User: The target is a potential acrAB operon repressor. The site mixes nonpolar helical surface with glutamates and lysines, so a binder has to cover greasy side chains without stranding charges away from water.

Target: MSEKLSRAETADARRKHIVETAAICFVEQGFHQTGIRDIAKRAGVSLGNIYNHFGGKTELIAEIATLEAEELAELQEGLTTNTDPLAALETFVERYLKLCSQPENAALTIEILAEAMRNPVIVEGFLTNRDSLLLALEDQIAAIRKLSGGNPDIPDRDCAKFTLDLIEGLSMRIAFSERKPSKRELNSLKRAVKRLV

Starting minibinder: SRLTAKEAVEEIYEAVKSYNSGDDDDDMSADEKKALADELEFLLDELEEAGFAGFPSGLGRAFSILFAKRIAKKLRA

Predicted starting complex, target first:
Amino acid sequence: MSEKLSRAETADARRKHIVETAAICFVEQGFHQTGIRDIAKRAGVSLGNIYNHFGGKTELIAEIATLEAEELAELQEGLTTNTDPLAALETFVERYLKLCSQPENAALTIEILAEAMRNPVIVEGFLTNRDSLLLALEDQIAAIRKLSGGNPDIPDRDCAKFTLDLIEGLSMRIAFSERKPSKRELNSLKRAVKRLV
Amino acid sequence: SRLTAKEAVEEIYEAVKSYNSGDDDDDMSADEKKALADELEFLLDELEEAGFAGFPSGLGRAFSILFAKRIAKKLRA
Repeated sequence: MSEKLSRAETADARRKHIVETAAICFVEQGFHQTGIRDIAKRAGVSLGNIYNHFGGKTELIAEIATLEAEELAELQEGLTTNTDPLAALETFVERYLKLCSQPENAALTIEILAEAMRNPVIVEGFLTNRDSLLLALEDQIAAIRKLSGGNPDIPDRDCAKFTLDLIEGLSMRIAFSERKPSKRELNSLKRAVKRLV
Repeated sequence: SRLTAKEAVEEIYEAVKSYNSGDDDDDMSADEKKALADELEFLLDELEEAGFAGFPSGLGRAFSILFAKRIAKKLRA
């Protein structure tokens, strides 16, 4: 086994650990109630170590967009499989609803949105992630409409946006109740999305 | 402890994914709820015994620890 770990690899792993720990703290305590010292203690690192990587809480919450991109990559990969585009869309709706409706994910989203309203630099990474997801959905909707028609009154891009809005809106209501989506809710959502497509 | 922190996190993540893919809580028998709560509590204990040395890969794994605690508490109630 090589004893030489690159400085970049060790720093990257440490950086990711700190950001993941910050996300946990923000979910558990809220953004404003969480101090850098709390994050350092929870992560098992010094305050100096955190400041070597980040300028403060604003930069830490902005870096969560990188972790979000990794999590969304699996969903996007499922959408780009074009074997059966309607089945791919239905699978995406189910997976994204389940992801967004988990209370921890919903809590983090609320903290990010609240801070982004006061600090626009935070939103840039999350908007990039959303744009990537919208492009994948738009392509999938176009593929469905090419094969079997659809609702021509709603442009592909708007259909993708409304699809995300429906999932995300329902997910918040479910997450607040701390329960899983019911089969009835999922089926109704899939039917609503199919009407848009 | 028999599991490393990384192994415990991976086991927790898979258990949470299985729970999220499974039947509604109301459709689970009392035995099924107990078995899942026992499993999650066991894995959380293994993670605590192993310490914080592990590096979860992504938000899903980082949050699975919180998910497991909440789910186990809910299923016991």

What evidence is there to go on?

Reply: Every structure and binding outcome here is computed rather than measured.

User: What does F52I do? The binder's Phe52 lies in a loop and only grazes target His17 and Arg42.

Reply: Computed binding stays about level, so the change is not kept. Isoleucine grazes the same pair, suggesting that this position contributes little.

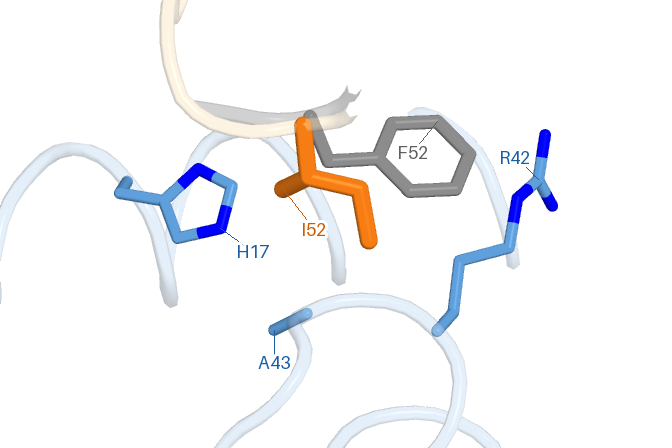
F52I beside target His17, Arg42 and Ala43, with the old side chain gray, the new one orange and target residues blue. Only one of the repeated predictions is pictured each time, with dashes for its possible hydrogen bonds; the discussion ignores those that don't recur across predictions.

User: And A62S, where the binder's third helix rests an alanine on target Ile24?

Reply: The mutant is expected to bind about as well, and alanine stays. Serine still touches target Ile24 and adds a hydrogen bond to target Glu20. Nearby contacts are both gained and lost, perhaps cancelling out.

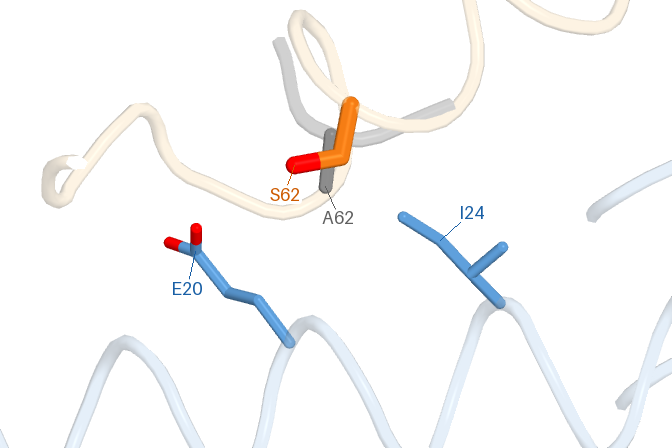
A62S with target Glu20 and Ile24.

User: The backbone of binder Gly58, in a loop, hydrogen-bonds to target Glu20. What about G58Y?

Reply: It is expected to be a weaker binder than the start. The mutant cannot be placed reliably, so crowding by the ring is only a guess.

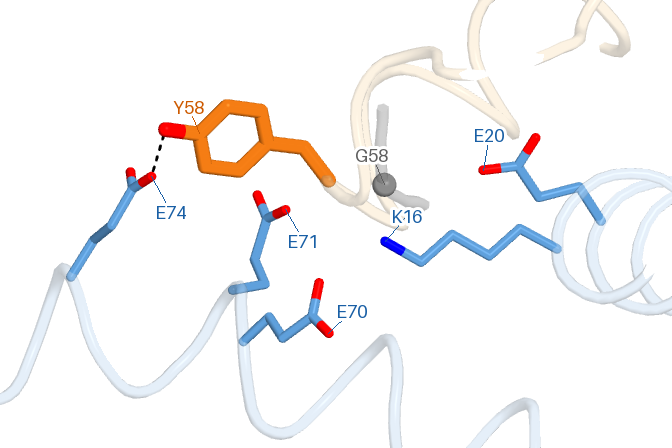
G58Y near target Lys16, Glu20, Glu70, Glu71 and Glu74.

User: How does G60R fare? This third-helix glycine makes a backbone hydrogen bond to target Glu71.

Reply: Computed binding goes down, and the binding geometry is uncertain. Arginine complements glutamate in charge, but there may be too little room for it.

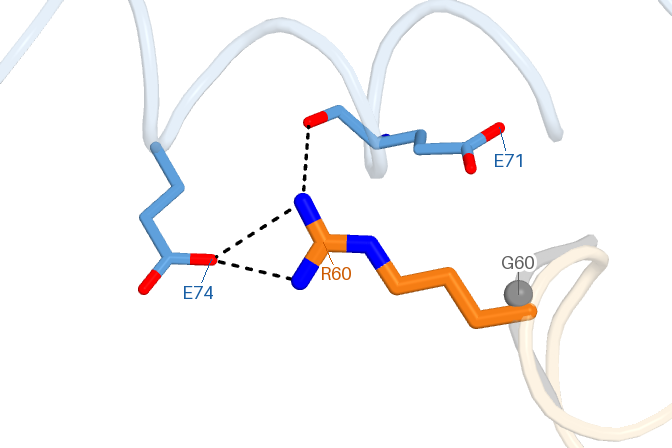
G60R with target Glu71 and Glu74.

User: In the same helix, binder Arg70 leans on target Pro103 and forms a salt bridge with target Glu104. What follows from R70K?

Reply: Predicted binding is essentially unchanged, and arginine is retained. Lysine keeps the salt bridge while binder Phe67 takes up contact with the proline, which may explain the tolerance.

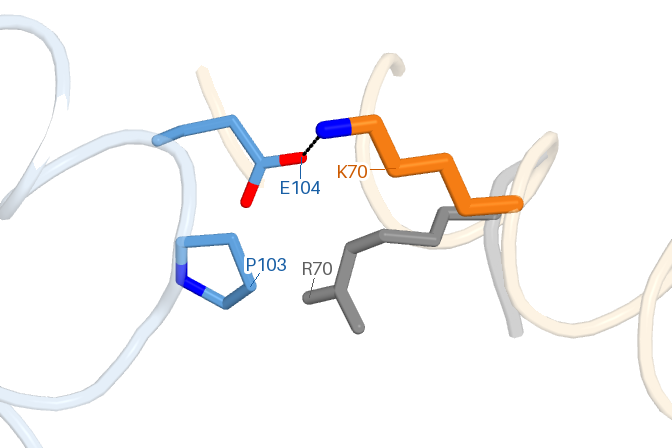
R70K with target Pro103 and Glu104.

User: And L59Q? This third-helix leucine nestles against target Ile64, Leu67, Glu68 and Leu108.

Reply: A weaker binder is expected, with no dependable placement. A polar amide probably suits this largely nonpolar patch less well than leucine.

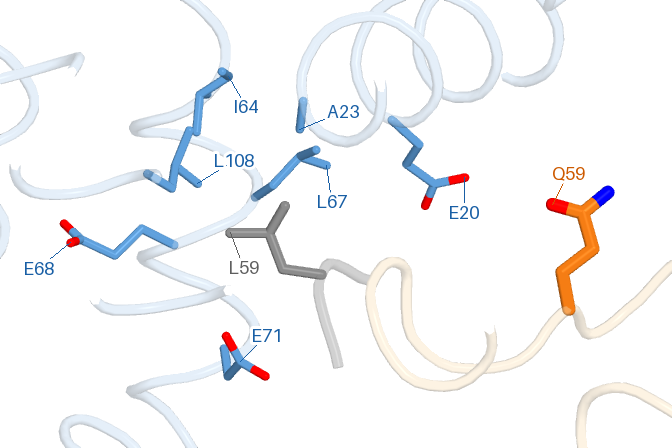
L59Q laid onto the earlier design's pose, among target residues including Ile64, Leu67, Glu68 and Leu108.

User: Further along that helix, binder Leu66 contacts target Ile24, Val27, Glu28 and Glu104. What does L66Y do?

Reply: It lowers computed binding, leaving the start as the best design so far. The new contacts are uncertain, though tyrosine may be too large for the space.

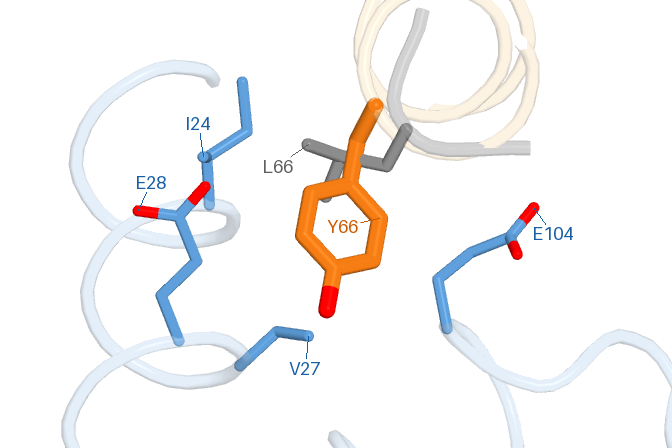
L66Y with target Ile24, Val27, Glu28 and Glu104.

User: Binder Asp23, in a loop, has a backbone hydrogen bond to target Lys180. What happens with D23F?

Reply: Computed binding goes up sharply, and this mutant becomes the best design so far. In place of that bond, phenylalanine lies against target Lys98, Ser182, Lys183 and Leu186. Binder Ser21 gains a backbone hydrogen bond to target Lys98, and binder Asp24 meets target Arg179 and Lys180, although some contacts elsewhere lapse. The ring likely covers the leucine and the lysines' hydrocarbon stems, anchoring the loop.

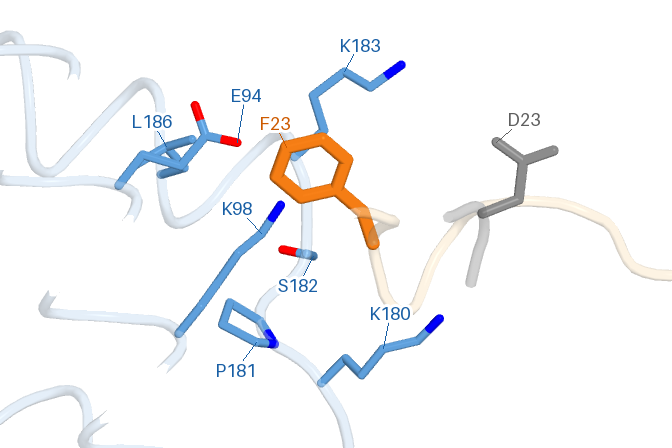
D23F with the old binder laid onto the new pose, near target residues including Lys98, Ser182, Lys183 and Leu186.

User: With D23F in place, what about G58L, at the loop glycine that bonds to target Glu20?

Reply: This is expected to be a much weaker binder. No trustworthy pose emerges; as with tyrosine, the loop may need glycine's small size or flexibility.

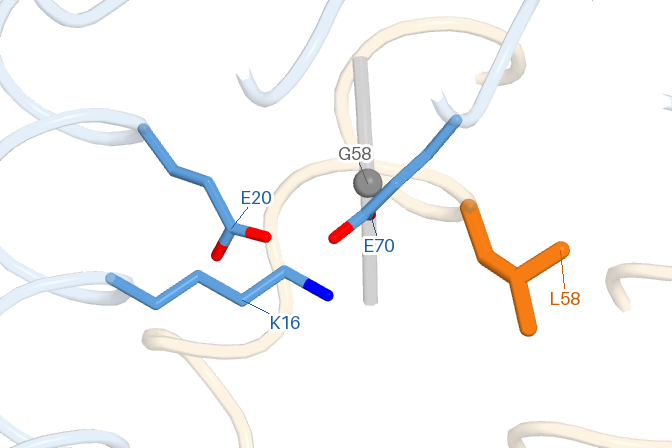
G58L laid onto the earlier design's pose, with target Lys16, Glu20 and Glu70.

User: And F23I, replacing the ring that covers target Lys98, Ser182, Lys183 and Leu186?

Reply: Computed binding falls steeply. Isoleucine trades that packing for a backbone hydrogen bond to target Lys180, and binder Asp24 loses its hold on target Arg179, Lys180 and Pro181. Being nonpolar is apparently not enough.

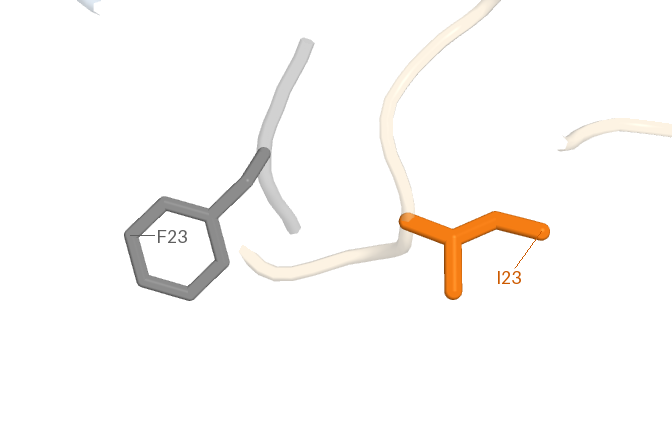
F23I, with the old binder laid onto the new pose.

User: What does R70Y do to the binder arginine that engages target Pro103 and Glu104?

Reply: The mutant is expected to be a weaker binder than the D23F design. Tyrosine hydrogen-bonds to the backbone of target Glu178 but gives up the arginine's contacts. Since lysine is tolerated, the missing salt bridge is the likely cost.

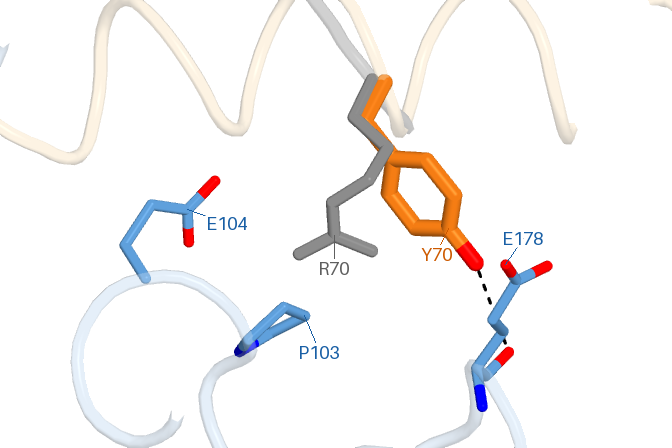
R70Y with target Pro103, Glu104 and Glu178.

User: How about F23V, at the binder ring lying by target Lys98 and Leu186?

Reply: Computed binding goes down, so phenylalanine stays. Valine makes only a backbone hydrogen bond to target Lys180, and binder Ser21 and Asp24 lose contacts. Like isoleucine, it branches near the backbone and probably lacks the ring's reach.

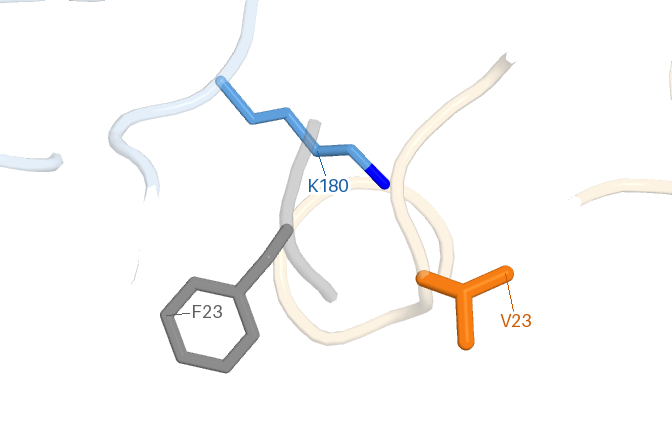
F23V with the old binder laid onto the new pose, beside target Lys180.

User: Binder Phe67, in the third helix, now touches target Glu104. What does F67Q do?

Reply: It is expected to give a stronger binder, making D23F+F67Q the best design so far. Glutamine touches the same glutamate, while binder Gly60 loses its backbone hydrogen bond to target Glu71. These contacts do not explain the gain, though an amide may suit a charged neighbor better than a ring does.

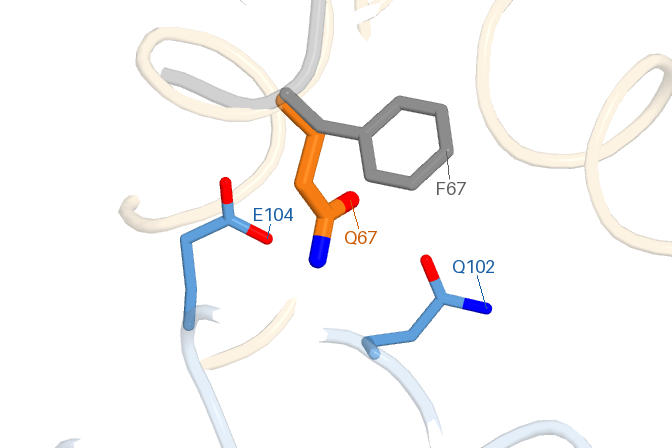
F67Q with target Gln102 and Glu104.

User: On that design, what about G22Y? This loop glycine just brushes target Lys98 and Lys180.

Reply: Predicted binding drops. Tyrosine makes a backbone hydrogen bond to target Lys180, and binder Asp25 forms a salt bridge with that lysine. However, binder Ser21 and Phe23 lose their contacts with target Lys98, suggesting that the loop shifts to a poorer fit.

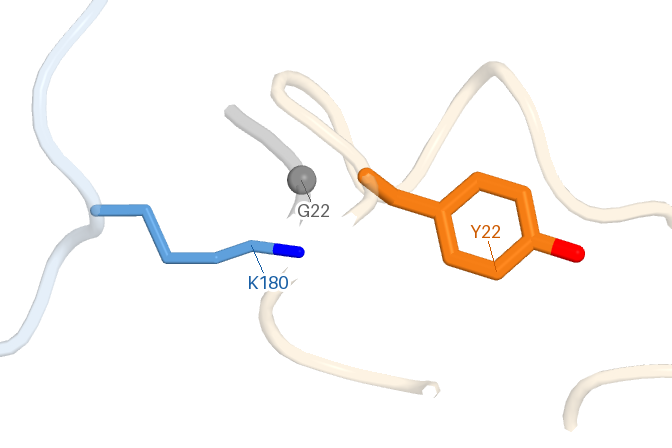
G22Y beside target Lys180.

User: And G58E, at the binder glycine whose backbone meets target Glu20?

Reply: The expectation is a weaker binder, even though that bond survives and binder Gly60 regains its bond to target Glu71. Repulsion from the target's glutamates may contribute, but tyrosine and leucine also do poorly here, pointing to a preference for glycine itself.

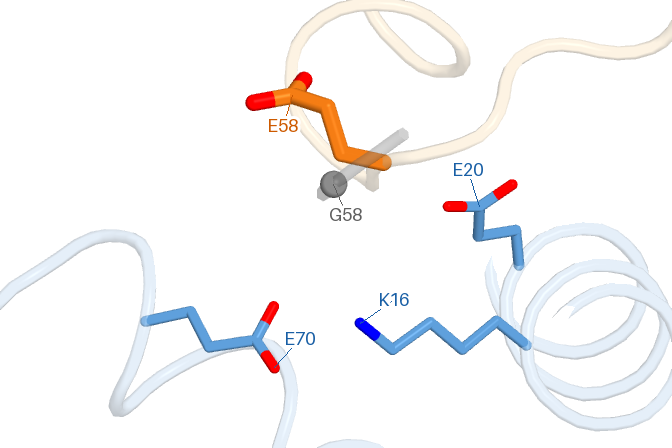
G58E with target Lys16, Glu20 and Glu70.

User: Which design comes out best overall?

Reply: D23F+F67Q, which has a confidently modelled interface and is expected to be a much stronger binder than the start.

Its sequence: SRLTAKEAVEEIYEAVKSYNSGFDDDDMSADEKKALADELEFLLDELEEAGFAGFPSGLGRAFSILQAKRIAKKLRA

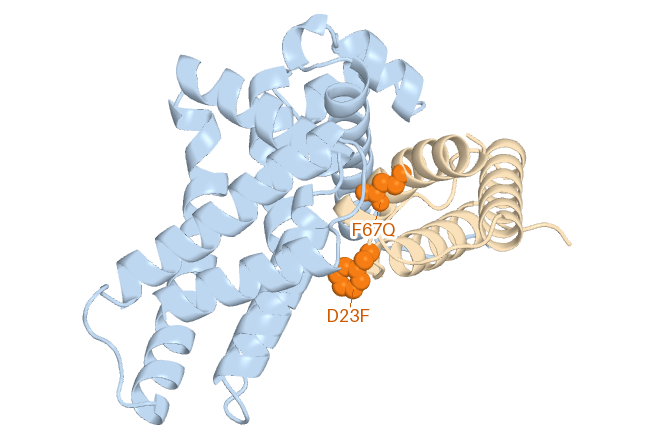
The whole final complex, with the target pale blue, the binder pale orange and the D23F+F67Q side chains as orange spheres.

User: What does this target want from a binder?

Reply: The predictions favor two anchors. One is an aromatic ring at binder position 23, lying against target Lys98, Ser182, Lys183 and Leu186. The other is the nonpolar face of the binder's third helix: Leu59 meets target Leu67, while Ala62, Phe63 and Leu66 cover the surface around target Ile24 and Val27. The case for binder Phe63 rests on contacts alone.

Beside target Glu104, they favor glutamine over phenylalanine at binder position 67, and a positive charge at 70. Binder position 62 tolerates serine, and 52 tolerates isoleucine.

They argue against replacing binder glycines 22, 58 and 60 with the larger residues tried, and against aspartate, isoleucine or valine at 23, glutamine at 59, and tyrosine at 66 or 70.